User: The target is a bacterial HicA family toxin from a type II toxin-antitoxin system, and the binder is an antibody Fv. How does the starting design sit on it?

Target: MPKFPVDAPKQRVIKSLEILGFRVIREREHISMERENPDGTKTPLTMPNHSKIKASTLRTICTQAGISRDDFLNAYEKT

Starting design: VH: QVQLVQSGAEVRKPGASVKVSCKASGDSFTLYANSWVRQAPGQGLEWMGSIITAFDEIAYAQKFQGRVTITADESTSTAYMELSSLRSEDTAIYYCARSYIYLMTLDSWGKGTLVTVSS VL: DIQMTQSPSTLSASIGDRVTITCRASEGISYFLAWYQQKPGKAPKLLIYKASTLQSGAPSRFSGSGSGTDFTLTISSLQPDDFATYYCQQHYSDLETFGGGTKLEIK

Predicted structure:
């Protein structure tokens, strides 16, 4: 089973989520992002504004946004 | 709809501490933030702090910094708020509330726990 | 901290009236604003989130508008069940803050 990266750099996580169609809509203590889906609905997510993002946190981000582990890791490899 | 069950009413003397619990029913405790909001008699709502265990984050209102401790136990789906150095002004109803971490709006509330501080 | 100024503090109105309640943030908060309704002896209840999105189960006579610093809650035709206290809350910062509340009274 492929693993989420340990202590992923914040900028790489953001870029990975942008590849998956998300855009930043707020950057304070948290970073909020949204993706517009083909059916016109919007999928939100929020992540901590930390320099490094833990693997367990990446799991929570992907779960809240319905992003599969494989889709995230594929995007992550492209960054 | 999620149910938030709070511990019972408390009476304390000035200078003591109180710890209030809030048990959430349901799955996926890590997808939510747990917040504490108090309301003194006849007064408005006052946000005290929040914990997001999935982010290893706790935020406290400046007014309560140093007196409030918020914790959570994921294995029991329970959040806790402890307020120390109690004063009569701390007499209030203490609500726990929950939000999805992507919204942070308080969509579920406990019934509140009355804490009375009197000599 | 972001200060939330809510007005009026008390509002008297009759059944059938159109009622507006305002909330102003001390700095821009985009649409990260919620409205809550609280009846005496009860916990608050989420009414509107993202400034204008009605919570599931809330009556359609409630609407919210605004972005940035100025926000309004509107009740299009006041009903007996709407006499309550209303609070706004910003969650743009993780130091979330409530407005002072608006008590809506019958008169």
């Amino acid at each position: 089973m492929p693993k989420f990266p340990v202590d992923a750099p914040k900028q790489r996580v953001i870029k990975s989520l942008e590849i998956l169609g998300f855009r930043v809509i707020r950057e304070r203590e948290h970073i909020s992002m949204e993706r517009e889906n083909p059916d016109g609905t919007k999928t939100p997510l929020t992540m901590p504004n930390h320099s490094k993002i833990k693997a367990s946190t990446l799991r929570t981000i992907c779960t809240q946004a319905g992003i599969s582990r494989d889709d995230f890791l594929n995007a992550y490899e492209k960054t | 709809q999620v149910q938030l069950v709070q511990s019972g009413a408390e009476v304390r003397k000035p200078g003591a501490s109180v710890k209030v619990s809030c048990k959430a029913s349901g799955d996926s405790f890590t997808l939510y933030a747990n917040s504490w909001v108090r309301q003194a008699p006849g007064q408005g709502l006052e946000w005290m702090g929040s914990i997001i265990t999935a982010f290893d984050e706790i935020a406290y209102a400046q007014k309560f910094q140093g007196r409030v401790t918020i914790t959570a136990d994921e294995s029991t789906s329970t959040a806790y708020m402890e307020l120390s150095s109690l004063r009569s002004e701390d007499t209030a109803i203490y609500y726990c509330a929950r939000s999805y971490i992507y919204l942070m709006t308080l969509d579920s509330w406990g019934k509140g726990t009355l804490v009375t501080v009197s000599s | 901290d972001i200060q939330m100024t809510q007005s009026p503090s008390t509002l008297s109105a009759s059944i059938g009236d159109r009622v507006t309640i305002t909330c102003r943030a001390s700095e821009g908060i985009s649409y990260f604003l919620a409205w809550y309704q609280q009846k005496p002896g009860k916990a608050p209840k989420l009414l509107i989130y993202k400034a204008s999105t009605l919570q599931s189960g809330a009556p359609s006579r409630f609407s919210g508008s605004g972005s940035g610093t100025d926000f309004t809650l509107t009740i299009s035709s006041l009903q007996p069940d709407d006499f309550a206290t209303y609070y706004c809350q910003q969650h743009y910062s993780d130091l979330e803050t409530f407005g002072g509340g608006t008590k809506l009274e019958i008169k």

Advisor: All structures and binding effects here are computed, not measured. Numbering is sequential along the heavy chain (HC), light chain (LC) and target.

HC CDR2 sets Phe55 against target His30, Thr46, Met47, Pro48 and Thr57, while its Asp56 forms a salt bridge with target Lys54. HC CDR3 lies against target Pro44 and Gln64. The LC loops gather around target Arg26, Arg28 and Glu29.

User: The first candidate is HC Y102N, in CDR3. What happens?

Advisor: Tyr102 packs against target Pro44 and Gln64. The mutation is predicted to improve binding, so this becomes the working design. Asn keeps that packing, adds Leu45, and hydrogen-bonds to the backbone of Pro44 and Gln64, while its own backbone bonds to Thr46. A polar amide probably suits this exposed target backbone.

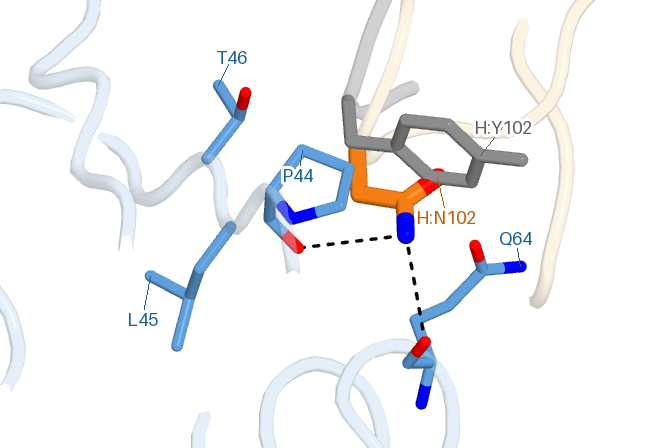
HC Y102N, old side chain gray and new orange, with target Pro44, Leu45, Thr46 and Gln64 in blue. These views use one predicted model apiece and draw its polar contacts as dashes; the text follows the consensus of the predictions, so the two can differ.

User: What about HC E57T?

Advisor: Glu57 hydrogen-bonds to target His30 and His50 and rests on His50. Thr is predicted to impair binding, and Glu stays. The new residue contacts only His30, apparently being too short to serve both histidines.

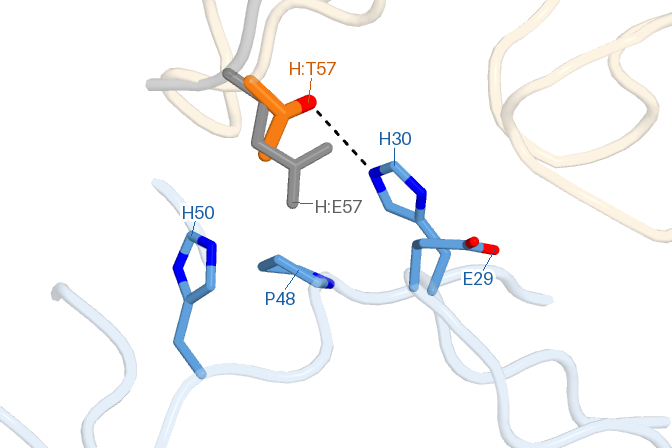
HC E57T with target His30, Pro48 and His50.

User: And HC A54Y?

Advisor: Ala54 sits against target Thr60, its backbone bonded to Thr57. The mutation is predicted to impair binding severely and is dropped. Tyr only grazes Thr60, the Thr57 bond disappears, and HC Glu57 loses target His50. The ring probably lacks room and displaces the loop.

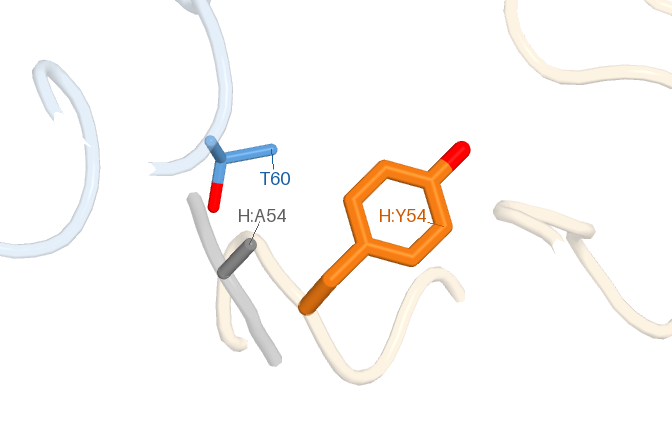
HC A54Y with target Thr60.

User: How does LC F32Y fare?

Advisor: In the working design, Phe32 covers target Ile25, Arg26 and Ser32. Adding the hydroxyl is predicted to impair binding, so Phe remains. Tyr keeps only Arg26, and LC Glu27 loses its salt bridge to target Arg28. The hydroxyl may push the ring out of position.

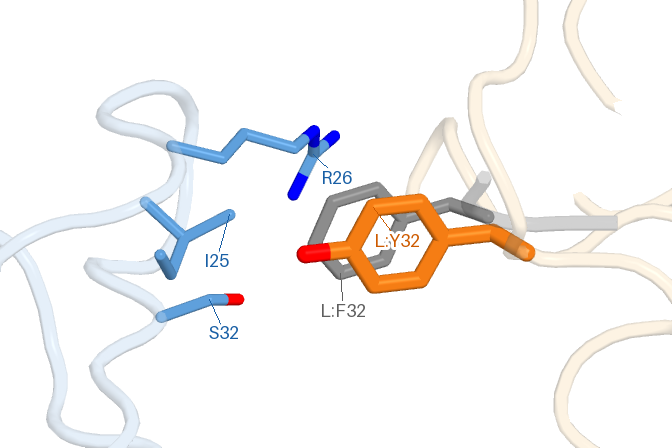
LC F32Y with target Ile25, Arg26 and Ser32.

User: What does LC S30L do?

Advisor: Ser30 has no stable contact with the target. Leu is predicted to improve binding and joins the working design. It merely brushes target Ile25 and Arg26. A little extra nonpolar cover may help, but such faint contacts hardly explain the gain.

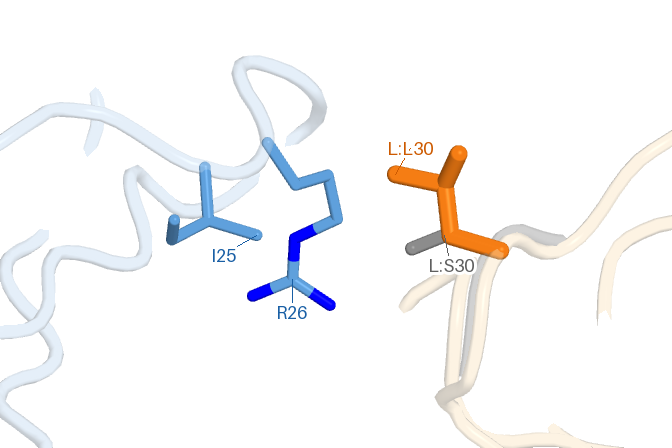
LC S30L with target Ile25 and Arg26.

User: And Leu at another site, HC N102L?

Advisor: Asn102 packs on target Pro44, Leu45 and Gln64, with its amide bonded to target backbone. This swap is predicted to impair binding, so Asn stays. Leu is similar in size and keeps the packing but cannot make side-chain hydrogen bonds, suggesting that polarity matters here.

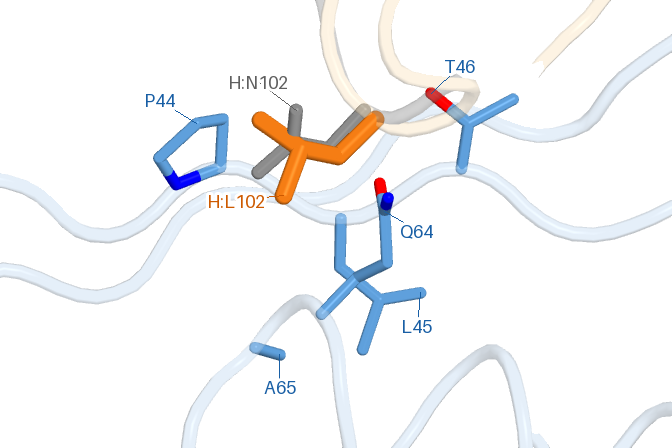
HC N102L with target Pro44, Leu45, Thr46 and Gln64.

User: What if HC E57T, Y100T and N102Y come together?

Advisor: Glu57 holds target His30 and His50, Tyr100 has no lasting contact, and Asn102 bonds along target Pro44 and Gln64. The combination is predicted to impair binding and is set aside. HC Thr57 misses His50, Thr100 stays clear of the target, and Tyr102 packs without hydrogen bonds. The changes at 57 and 102 fit the earlier results, while Y100T cannot be judged separately.

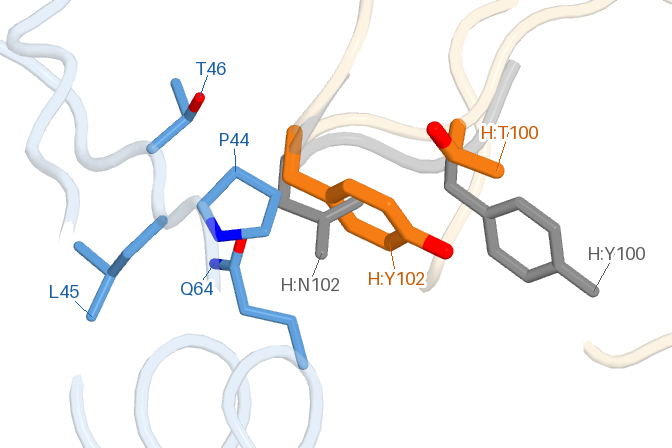
HC N102Y and Y100T with target Pro44, Leu45, Thr46 and Gln64.

User: How about HC Y100P and M104E with LC Y31S?

Advisor: HC Tyr100 makes no stable contact, and HC Met104 only skims target His30 and Thr46. LC Tyr31 packs on target Ile25 and hydrogen-bonds to Glu34. Together the mutations are predicted to improve binding, and all three enter the working design.

Glu104 forms a salt bridge with target Arg26 and both bonds to and packs against Thr46. Pro100 grazes target Gln64, neighboring HC Ile101 gains a backbone bond to Gln64, and LC Ser31 gives up the tyrosine's contacts. The new charge pair is a plausible contributor, but no candidate isolates it.

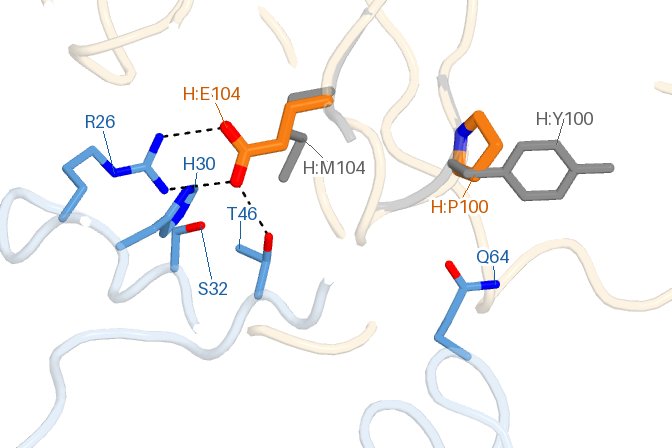
HC M104E and Y100P with target Arg26, Thr46 and Gln64.

User: What happens with LC Y92K?

Advisor: Tyr92 lies against target Arg26 and Arg28. Lys is predicted to impair binding sharply and is not kept. It still packs on Arg26 but brings a positive charge close to Arg28, so repulsion probably compounds the loss of the ring.

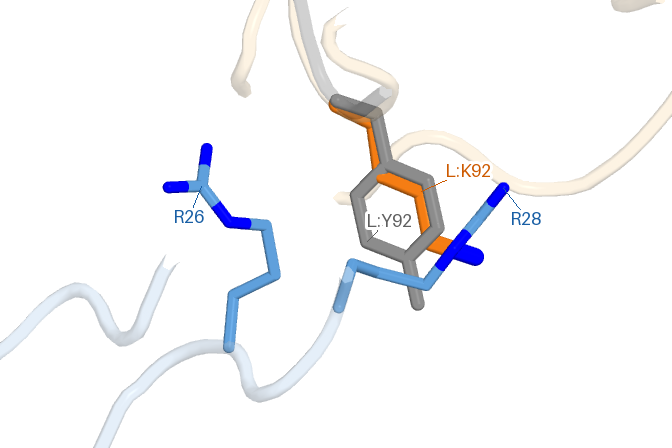
LC Y92K with target Arg26 and Arg28.

User: And LC F32S?

Advisor: Phe32 spans target Ile25, Arg26 and Ser32. The mutation is predicted to impair binding, leaving the working design as it is. Ser makes only glancing contact with Arg26, and LC His91 loses its backbone bond to that arginine. Taken with the Tyr result, this suggests the site prefers a bulky, fully nonpolar side chain.

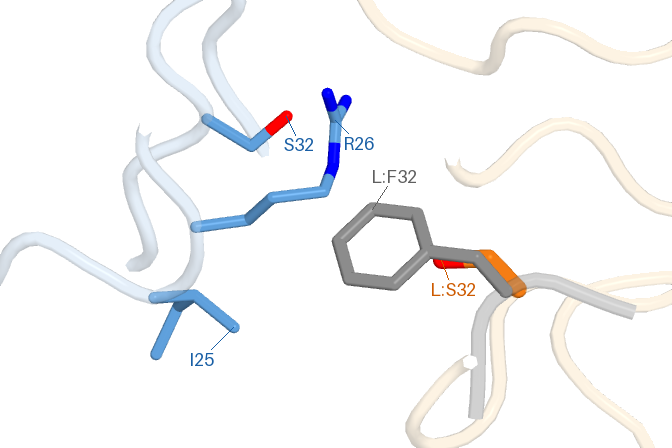
LC F32S with target Ile25, Arg26 and Ser32.

User: What does HC F55I do?

Advisor: Phe55 nestles among target His30, Thr46, Met47, Pro48 and Thr57. Ile is predicted to impair binding greatly, so Phe is retained. Only the Pro48 and Thr57 contacts survive, probably because a short, branched side chain cannot fill the ring's space.

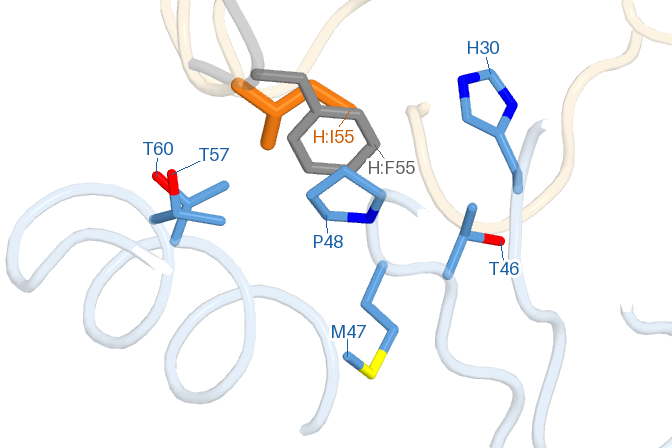
HC F55I with target His30, Thr46, Met47, Pro48 and Thr57.

User: Is HC F55L any different?

Advisor: It replaces the same ring in the same pocket. Leu is also predicted to impair binding, though less than Ile, and is dropped. It reaches only target Pro48, so being hydrophobic seems insufficient. The contacts do not explain why it fares better than Ile.

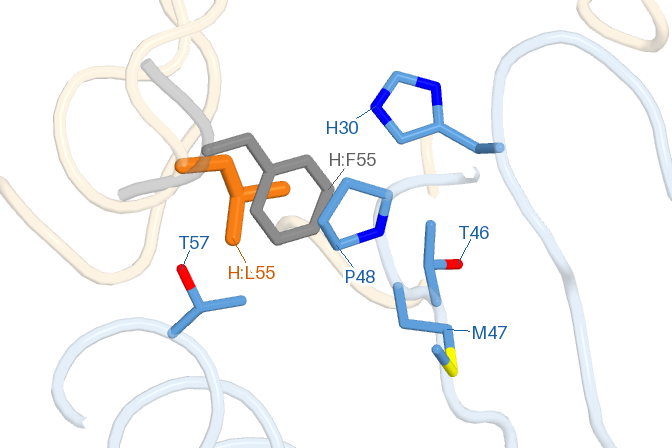
HC F55L with target His30, Thr46, Met47, Pro48 and Thr57.

User: What about HC N102Q?

Advisor: Asn102 bonds to the backbone of target Pro44 and Gln64 and packs on both, along with Leu45. Gln is predicted to leave binding about the same, so Asn stays. The longer amide keeps the packing and a hydrogen bond to Gln64, but loses the bond to Pro44. Having an amide seems to matter more than its exact partners.

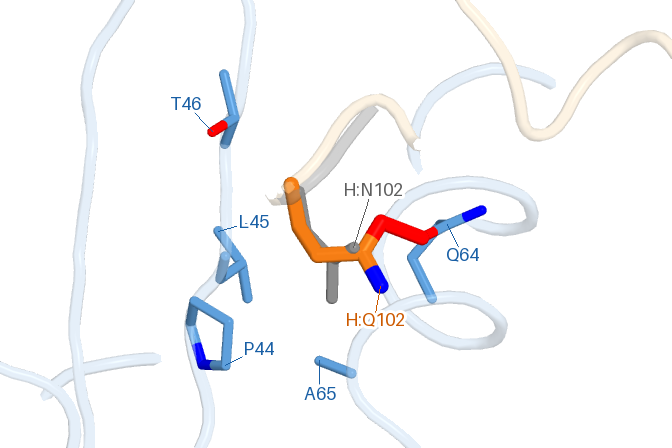
HC N102Q with target Pro44, Leu45, Thr46 and Gln64.

User: And HC P100L?

Advisor: Pro100 just brushes target Gln64. Predicted binding is essentially unchanged, and Pro remains. Leu makes the same faint contact, which suggests that proline's rigidity is not essential here.

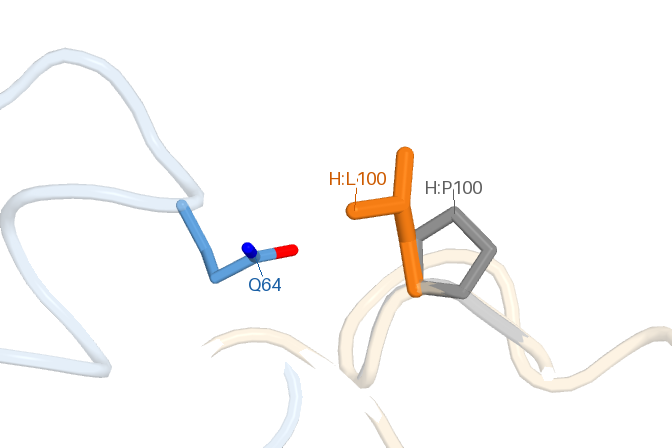
HC P100L with target Gln64.

User: How do HC A33G and N102Q fare with LC E96R?

Advisor: Neither HC Ala33 nor LC Glu96 touches the target consistently, while Asn102 lies along target Pro44, Leu45 and Gln64. The set makes little difference to predicted binding and is not carried forward. Gly33 and Arg96 also lack stable contacts. Gln102 keeps the packing but hydrogen-bonds only through its backbone, to target Thr46, so no particular side-chain bond at 102 looks indispensable.

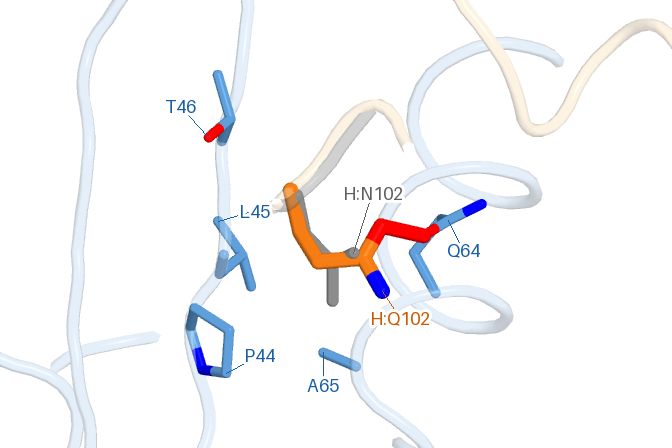
HC N102Q with target Pro44, Leu45, Thr46 and Gln64.

User: What about HC F55W and L103Y with LC Y92L?

Advisor: HC Phe55 fills the pocket around target Met47 and Pro48, HC Leu103 grazes target Pro44, and LC Tyr92 rests on target Arg26 and Arg28. This candidate is predicted to impair binding, so none of its mutations is kept. Trp55 and Leu92 touch the same residues as their predecessors, and Tyr103 packs on Pro44, though HC Glu104 stops packing on target Thr46. These contacts do not clearly explain the decline, and no single mutation can be blamed.

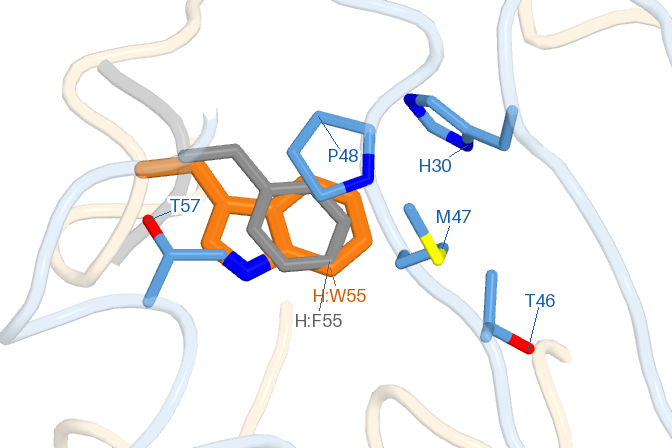
HC F55W with target His30, Thr46, Met47, Pro48 and Thr57.

User: Which design comes out best overall?

Advisor: The working design with HC Y100P, Y102N and M104E plus LC S30L and Y31S. It is predicted to bind far better than the start, and its interface is modelled with confidence.

Final design: VH: QVQLVQSGAEVRKPGASVKVSCKASGDSFTLYANSWVRQAPGQGLEWMGSIITAFDEIAYAQKFQGRVTITADESTSTAYMELSSLRSEDTAIYYCARSPINLETLDSWGKGTLVTVSS VL: DIQMTQSPSTLSASIGDRVTITCRASEGILSFLAWYQQKPGKAPKLLIYKASTLQSGAPSRFSGSGSGTDFTLTISSLQPDDFATYYCQQHYSDLETFGGGTKLEIK

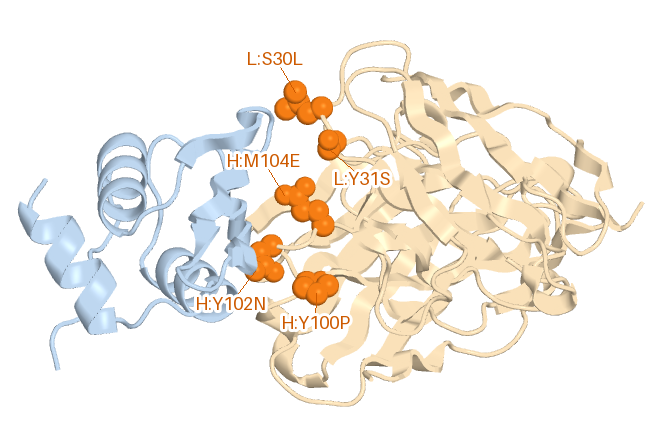
The final complex, target pale blue and binder pale orange, with side chains that differ from the start as orange spheres.

User: So what does this target want from a binder?

Advisor: In HC CDR2, the predictions favor Phe55 in the pocket around target Met47 and Pro48, small Ala54 beside target Thr57 and Thr60, and Glu57 reaching both target histidines, His30 and His50. In HC CDR3, they favor Asn or Gln at 102, along target Pro44, Leu45 and Gln64. Glu104 complements target Arg26, although its benefit is predicted only as part of a set, and position 100 accepts Pro or Leu.

On the LC, they favor Phe32 over target Ile25 and Arg26, Tyr92 against target Arg26 and Arg28, and Leu30 at the edge. The salt bridges from HC Asp56 to target Lys54 and LC Glu27 to target Arg28 are present in the best design, but neither position is varied.

The predictions argue against a bulky ring at HC 54, Ile or Leu at HC 55, shortening HC 57 to Thr, Leu or Tyr at HC 102, Tyr or Ser at LC 32, and a positive charge at LC 92 beside the target's arginines.